Reading a minibinder interface, mutation by mutation

The target is a protein from Enterobacterales annotated as an acyl-CoA dehydrogenase, and the sequence here may be just one domain of it. Its site is a patch of beta strands with an adjoining loop.

Target sequence: MKNTTALLALILTATSASATEYTRPNASLILTPDGHNMAFSINSSYGETTGVCNMEGVAQTVPPMSGQKGRWVWSDNNSQCVAVISEIRSGLVEITTKGCDGYCGLSAAGSMDGRYHQ

The starting design, a helical minibinder of 72 residues: SEPARIAAKIIALVDKIKNGMKKYIRKLKRYVIETRNEVLSEFKKGKKTPESNRFKLFLEGVIIDLELLEAQ

Predicted structure:
């Protein structure tokens, strides 16, 4: 019975989370499940003549409000910035931010907020 | 005129409802902010956990929702 050092068969299975892209005029949101949380990436503007917003992080799952299928919230440790990600229904996500203008060029502030469609 | 009197009563009732809703939203927002501040006080005492951090983030989301409702 000498099998303590001879059994080294490792079967590695990798599961990858699928990213989902949601859009609105001049903006994109990418959501990628991250364990119990949600990684996000927002890129937005008001159009060709404005600066841009770029913000990303890992939002924590929180209880959804009535009428929502899901909700995630992210807080920036270095500022007062809070981002709220709310799935209203399949294919429809709403973004609301507070205190996040530091992620935006001057003319792009506010362009992250709104309803994004798959 | 009778139509004018009815219109004035309707407008007054709508305004009364709107004012009552705003008072309720402000009271609820104050409660949620106070609760969030209590959680942050516990963080300063070194009592932060993954669960309490999620609760703090939930409260931040509710505050934002109430601010949007109040601004209507």
């Amino acid at each position: 019975m000498k099998n303590t050092t001879a059994l080294l068969a490792l079967i590695l299975t990798a599961t990858s989370a699928s990213a989902t892209e949601y859009t609105r005029p001049n903006a994109s949101l990418i959501l990628t499940p991250d364990g119990h949380n949600m990684a996000f990436s927002i890129n937005s503007s008001y159009g060709e003549t404005t600066g841009v917003c770029n913000m990303e992080g890992v939002a924590q799952t929180v209880p959804p409000m009535s009428g929502q299928k899901g909700r995630w919230v992210w807080s920036d440790n270095n500022s007062q910035c809070v981002a709220v990600i709310s799935e209203i229904r399949s294919g429809l996500v709403e973004i609301t931010t507070k205190g996040c203008d530091g992620y935006c060029g001057l003319s792009a502030a506010g362009s992250m907020d709104g309803r994004y469609h798959q | 005129s009778e139509p004018a009197r009815i219109a004035a009563k309707i407008i007054a009732l709508v305004d009364k409802i709107k004012n009552g809703m705003k008072k309720y939203i402000r009271k609820l927002k104050r409660y949620v902010i106070e609760t969030r501040n209590e959680v942050l006080s516990e963080f300063k005492k070194g009592k932060k956990t993954p669960e309490s951090n999620r609760f703090k983030l939930f409260l931040e989301g509710v505050i934002i929702d109430l601010e949007l409702l109040e601004a209507q």

Every structure and outcome here is computed, and none has been checked by experiment.

The binder begins with helix 3 against the site. Its R54 meets target Q60, L57 lies across target Q60, V73 and S75, and F58 covers target V62 and P63. Binder E60 touches target V82, while I64 sits among target V82, T96 and K98. Target R71 makes a hydrogen bond to the backbone of binder G61 and a salt bridge to binder D65, and target K98 pairs with binder E67.

Each round mutates the best binder so far, called the reference, and is judged against it.

Round 1. What does I64Y do in helix 3?

Result: Predicted affinity falls sharply. Isoleucine contacts target V82, T96 and K98, whereas tyrosine keeps only T96, and binder E60 also loses target V82. The long aromatic side chain probably fits poorly in a space suited to a compact, branched one.

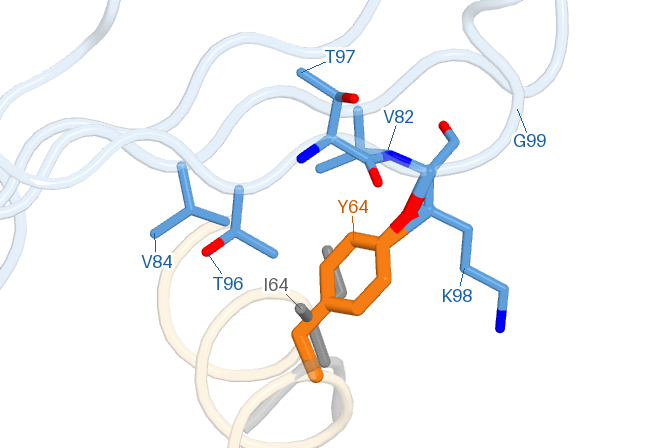
I64Y with target V82, V84, T96 and K98, showing the old side chain in gray, the new in orange and target residues in blue. Here and below, any dashes link polar atoms that lie close in one sampled model; the discussion ignores those that don't recur across predictions.

Round 2. How does L57S, also in helix 3, fare?

Result: Predicted binding is reduced. Serine still reaches target Q60 and V73 but loses S75, and added contact between binder E67 and target K98 does not compensate. A small polar group likely buries less of these strands than leucine does.

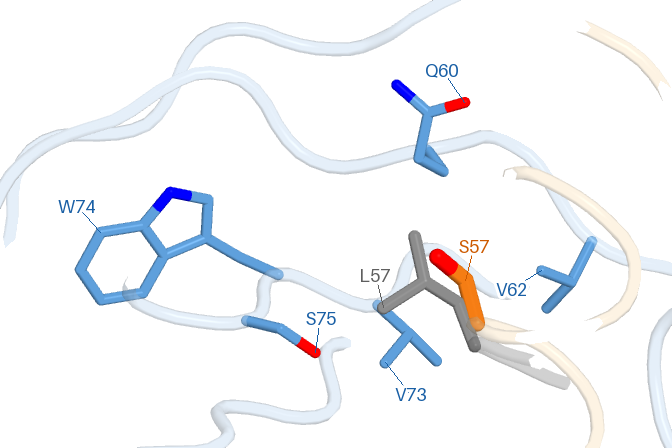
L57S with target Q60, V73 and S75.

Round 3. What about L68N, near the end of helix 3?

Result: Predicted binding is essentially unchanged. Leucine and asparagine both merely graze target T96, so there seems little to lose here. The reference keeps leucine.

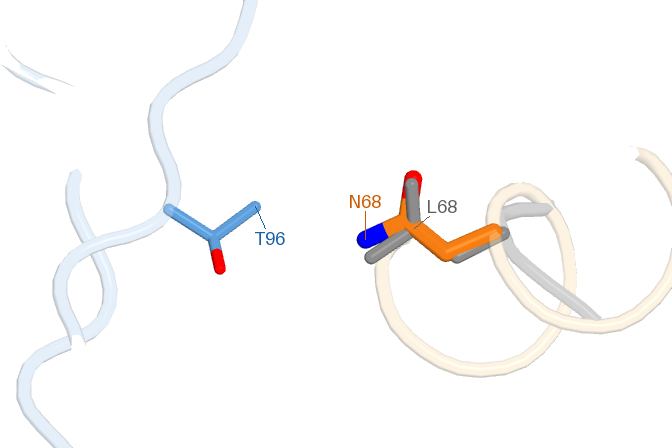
L68N beside target T96.

Round 4. What happens when helix 3 takes V62I and I64H together?

Result: Predicted binding is greatly reduced. Binder V62 only brushes target M65 and R71 in the reference, while I64 rests on target V82, T96 and K98. The variant cannot be placed reliably. Round 1 makes the polar ring at position 64 the likelier cause, but the mutations are not separated.

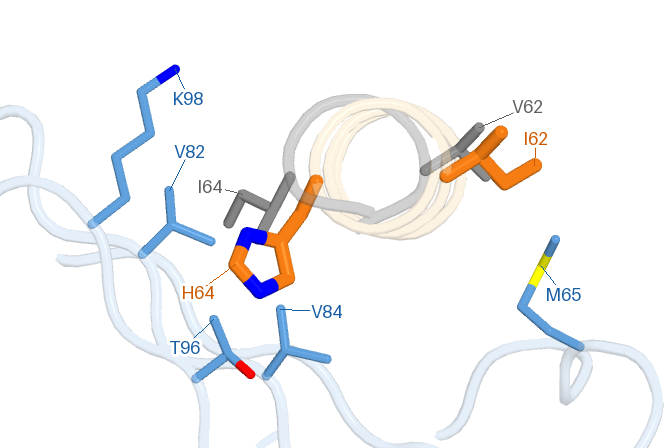
V62I and I64H with target M65, V82, T96 and K98.

Round 5. What follows from L57P?

Result: Predicted affinity drops steeply. Proline keeps target Q60 and V73 and trades S75 for target V62. Binder I64 even gains target V84, and E67 adds packing against target K98, so the contacts alone do not explain the loss. Proline lacks a backbone amide hydrogen and probably destabilizes helix 3.

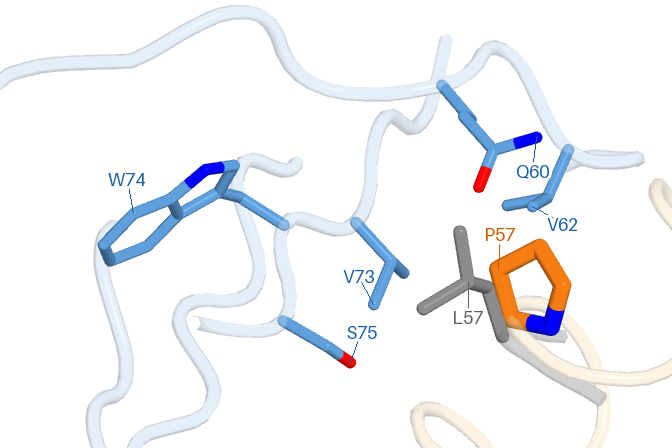
L57P with target Q60, V62, V73 and S75.

Round 6. Does the charge reversal K27E in helix 2 matter?

Result: Predicted affinity stays about level. Neither lysine nor glutamate keeps in contact with the target, which probably explains the indifference. The mutation is not retained.

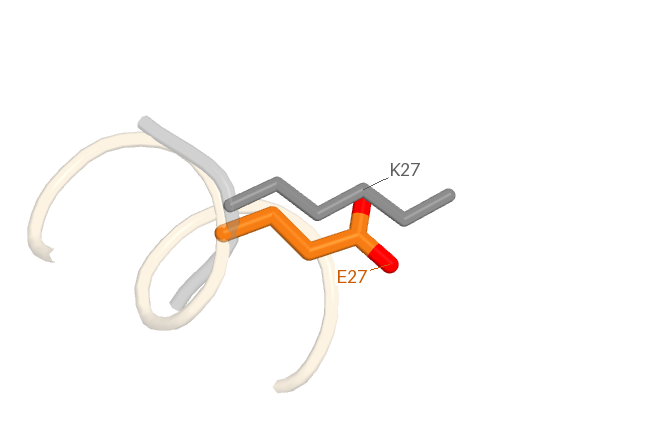
K27E, with no target residue near enough to draw.

Round 7. What does A7Q do in helix 1?

Result: Predicted binding is improved, and this design becomes the reference. Alanine has no lasting contact, whereas glutamine lies against target P63. Its extra length appears to let helix 1 reach the loop.

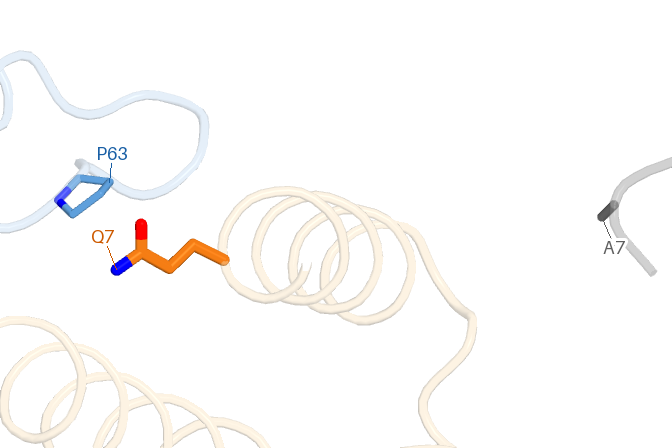
A7Q beside target P63.

Round 8. How do Y24N in helix 2 and E67D in helix 3 fare together?

Result: Predicted affinity rises, and both mutations join Q7 in the reference. Position 24 has no persistent target contact before or after, and aspartate keeps glutamate's salt bridge to target K98. The shorter acid might hold that pairing with less flexibility, but the contacts show no clear cause, and neither mutation can be credited alone.

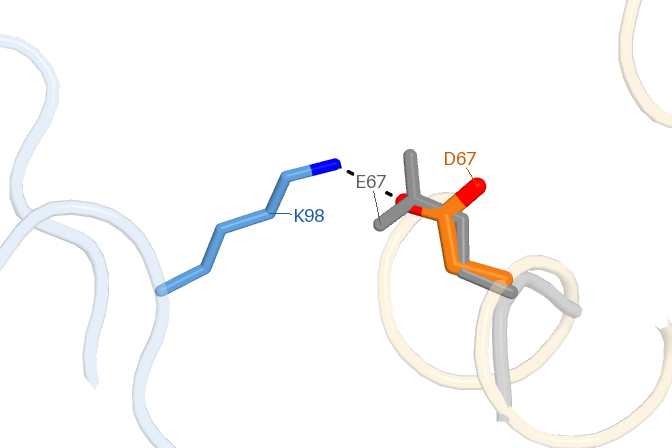
E67D beside target K98.

Round 9. What comes of K56N with L57N in helix 3?

Result: There is a large fall in predicted affinity. In the reference, K56 skims target S75 and L57 covers target Q60, V73 and S75. The variant has no dependable placement. Losing leucine is a plausible cause, given the serine and proline results, although K56N may contribute.

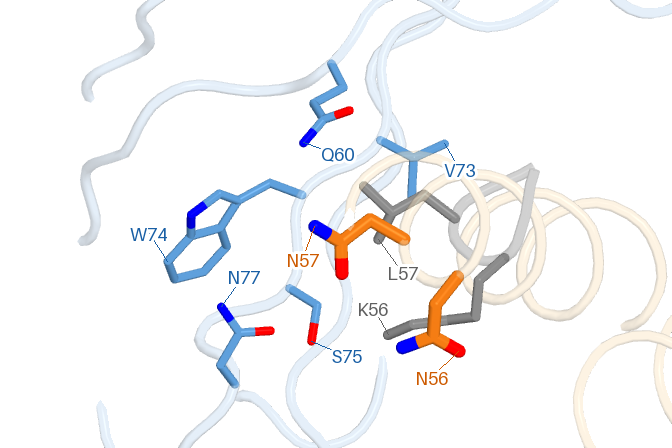
K56N and L57N with target Q60, V73 and S75.

Round 10. What is the effect of K18S in helix 1?

Result: Predicted binding is reduced. Lysine lightly touches target M65 and S66, while serine holds no regular contact. Lysine's reach or charge may help beside the loop, though such faint contacts are thin evidence.

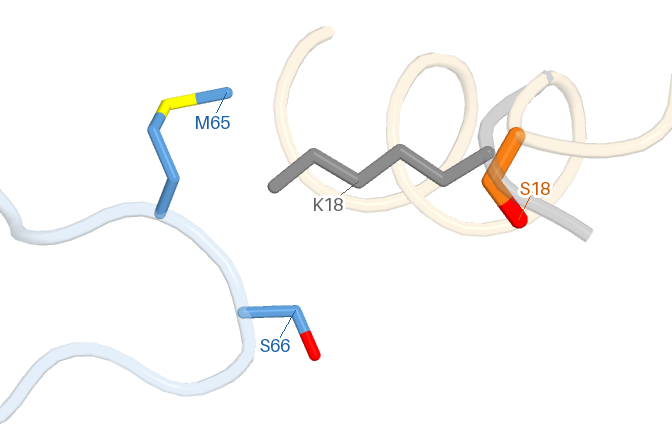
K18S with target M65 and S66.

Round 11. And K56Q in helix 3?

Result: Predicted binding is about the same, so lysine stays. Glutamine gives up the glancing contact with target S75, and binder R54 loses target Q60. Neither contact appears to contribute much.

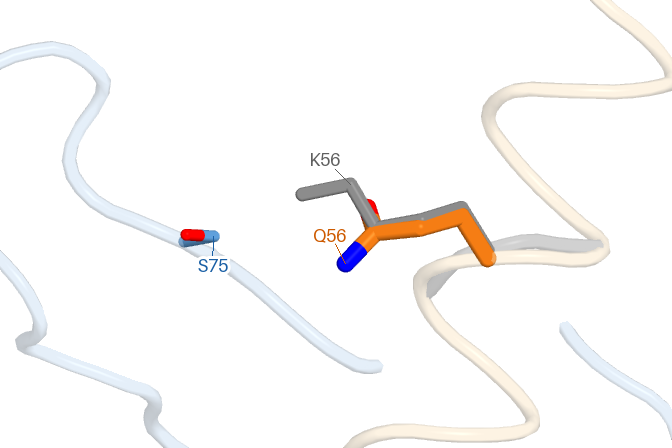
K56Q beside target S75.

Round 12. How does the design respond to F58M in helix 3?

Result: Predicted affinity falls a long way. In the current reference, phenylalanine spans target V62, P63 and M65, of which methionine keeps only V62. Binder Q7 loses target P63, and binder I11 and V14 lose target M65, although I64 gains target V84. The broad, rigid ring may seat the loop so that helix 1 can meet it too.

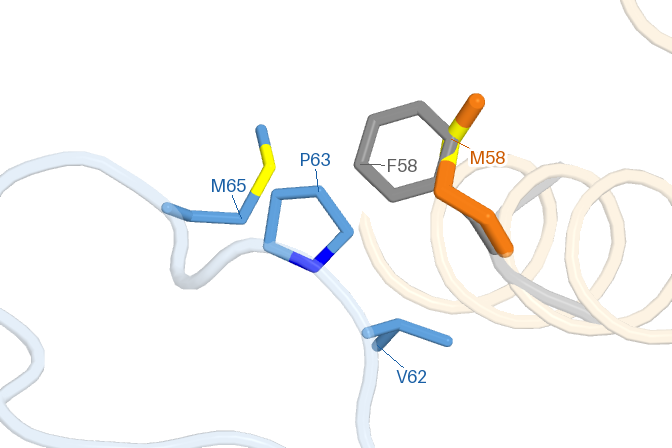
F58M with target V62, P63 and M65.

Round 13. What happens with D65F in helix 3?

Result: Predicted binding is severely reduced. Aspartate forms a salt bridge with target R71, which an uncharged ring cannot reproduce. The variant's position on the target is uncertain, so lost charge pairing and added bulk are only inferred causes.

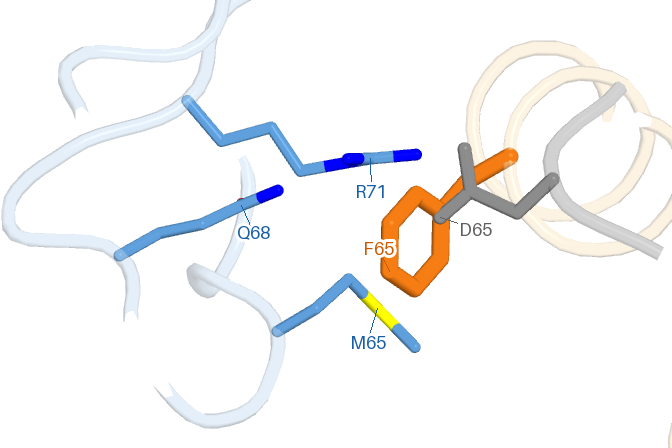
D65F with target M65, Q68 and R71.

Round 14. What does K18L do in helix 1?

Result: Predicted affinity falls markedly. Leucine loses lysine's light touch on target M65 and S66. Binder Q7 also parts from target P63, and binder I11 and V14 from target M65. Together with the serine result, this suggests that lysine's long, charged side chain helps helix 1 sit beside the loop.

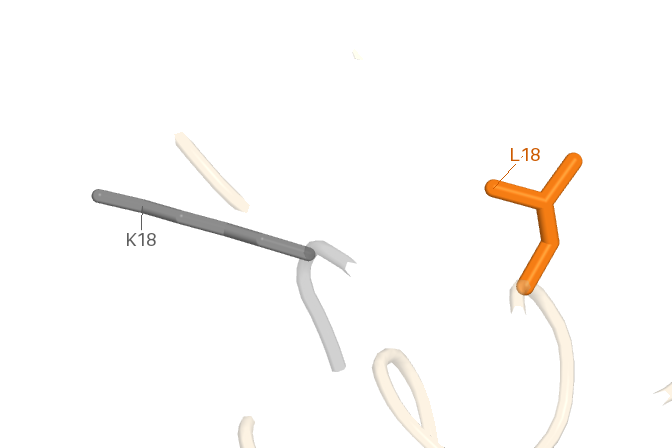
K18L, with no target residue close enough to show.

Round 15. What about V14F, one turn away in helix 1?

Result: Predicted binding is improved, and F14 enters the reference. Like valine, phenylalanine rests on target M65, while binder I11 and F58 cease to contact that residue. The larger ring may cover the methionine better by itself, since aromatic rings pair well with its sulfur-containing side chain.

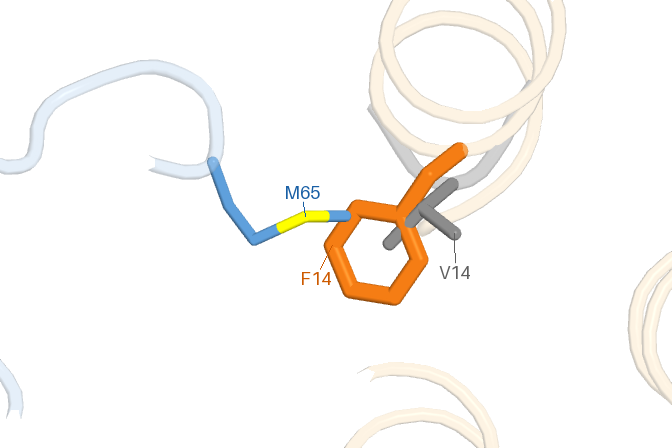
V14F beside target M65.

Round 16. How do K18T in helix 1 and D65W in helix 3 combine?

Result: Predicted binding is much reduced. The reference's K18 just reaches target S66, and D65 pairs with target R71. No trustworthy arrangement emerges for the variant. Both positions were sensitive when changed singly, so either mutation or both could be responsible.

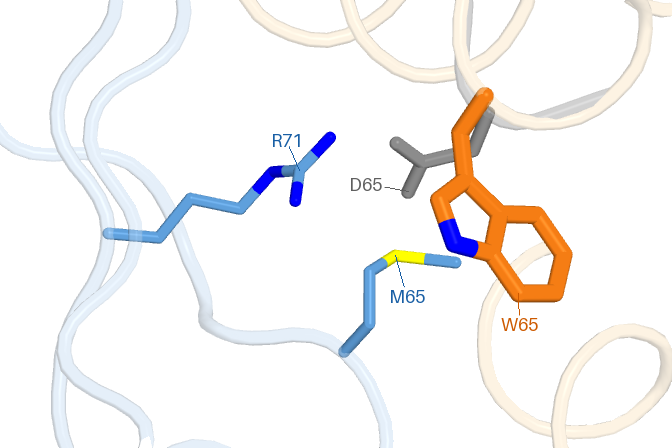
D65W with target M65 and R71.

Round 17. What follows from I64R with L68F in helix 3?

Result: Predicted affinity falls heavily. By now I64 nestles among target V82, V84, T96 and K98, and L68 leans on target T96. The variant's contacts cannot be assigned with confidence. Arginine would bring a long, positive side chain to a largely nonpolar patch beside a lysine, but its effect is not separated from that of L68F.

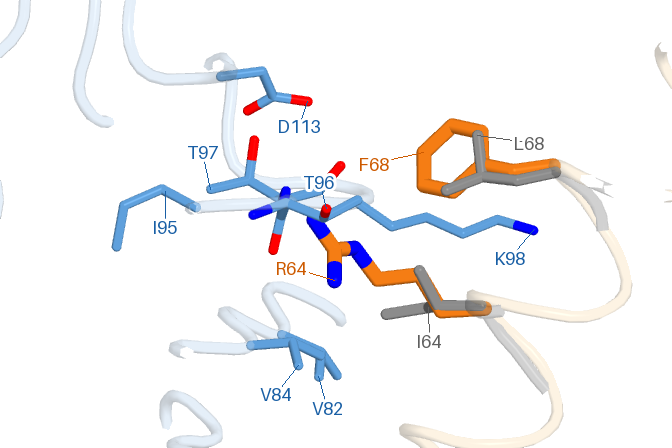
I64R and L68F with target V82, V84, T96 and K98.

Round 18. How does I64Y fare in the present reference?

Result: Predicted binding is again greatly reduced. Isoleucine contacts target V82, V84, T96 and K98, while this time the tyrosine variant has no reliable placement. Seeing the loss in two backgrounds strengthens the inference that this patch favors a compact aliphatic side chain.

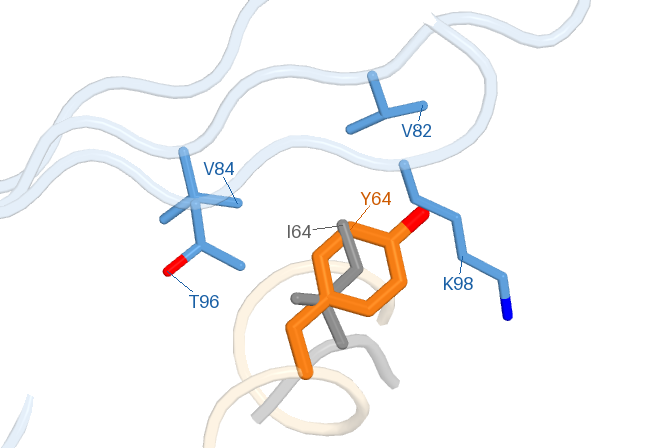
I64Y with target V82, V84, T96 and K98.

The best design overall comes from round 15 and carries A7Q, V14F, Y24N and E67D. Its predicted binding is greatly improved over the start, and its interface is modelled with confidence.

Final sequence: SEPARIQAKIIALFDKIKNGMKKNIRKLKRYVIETRNEVLSEFKKGKKTPESNRFKLFLEGVIIDLDLLEAQ

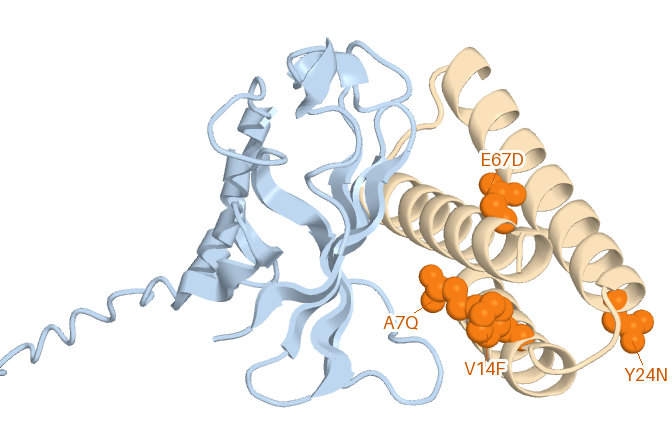
The whole final complex, with the target pale blue, the binder pale orange and side chains that differ from the start as orange spheres.

So what does this target want from a binder? The predictions favor a helix that lays well-fitted nonpolar side chains across the site: leucine at 57 over target Q60, V73 and S75, phenylalanine at 58 against target V62 and P63, and isoleucine at 64 among target V82, V84, T96 and K98. They also favor acids facing the target's positive charges, with binder D65 at target R71 and binder D67 at target K98. The backbone of binder G61 keeps its hydrogen bond to target R71, though that position is untested.

Along the loop, the predictions favor reach from helix 1, with glutamine at 7 on target P63, an aromatic ring at 14 on target M65, and lysine retained at 18. Binder D15, also untested, hydrogen-bonds to target S66 in the final model.

The single mutations tried at binder positions 27, 56 and 68 make little predicted difference. The changes to avoid, on this computed evidence, are small polar residues or proline at 57, losing the ring at 58, bulky or polar replacements at 64, aromatics in place of the acid at 65, and replacing K18 merely because its contacts look faint.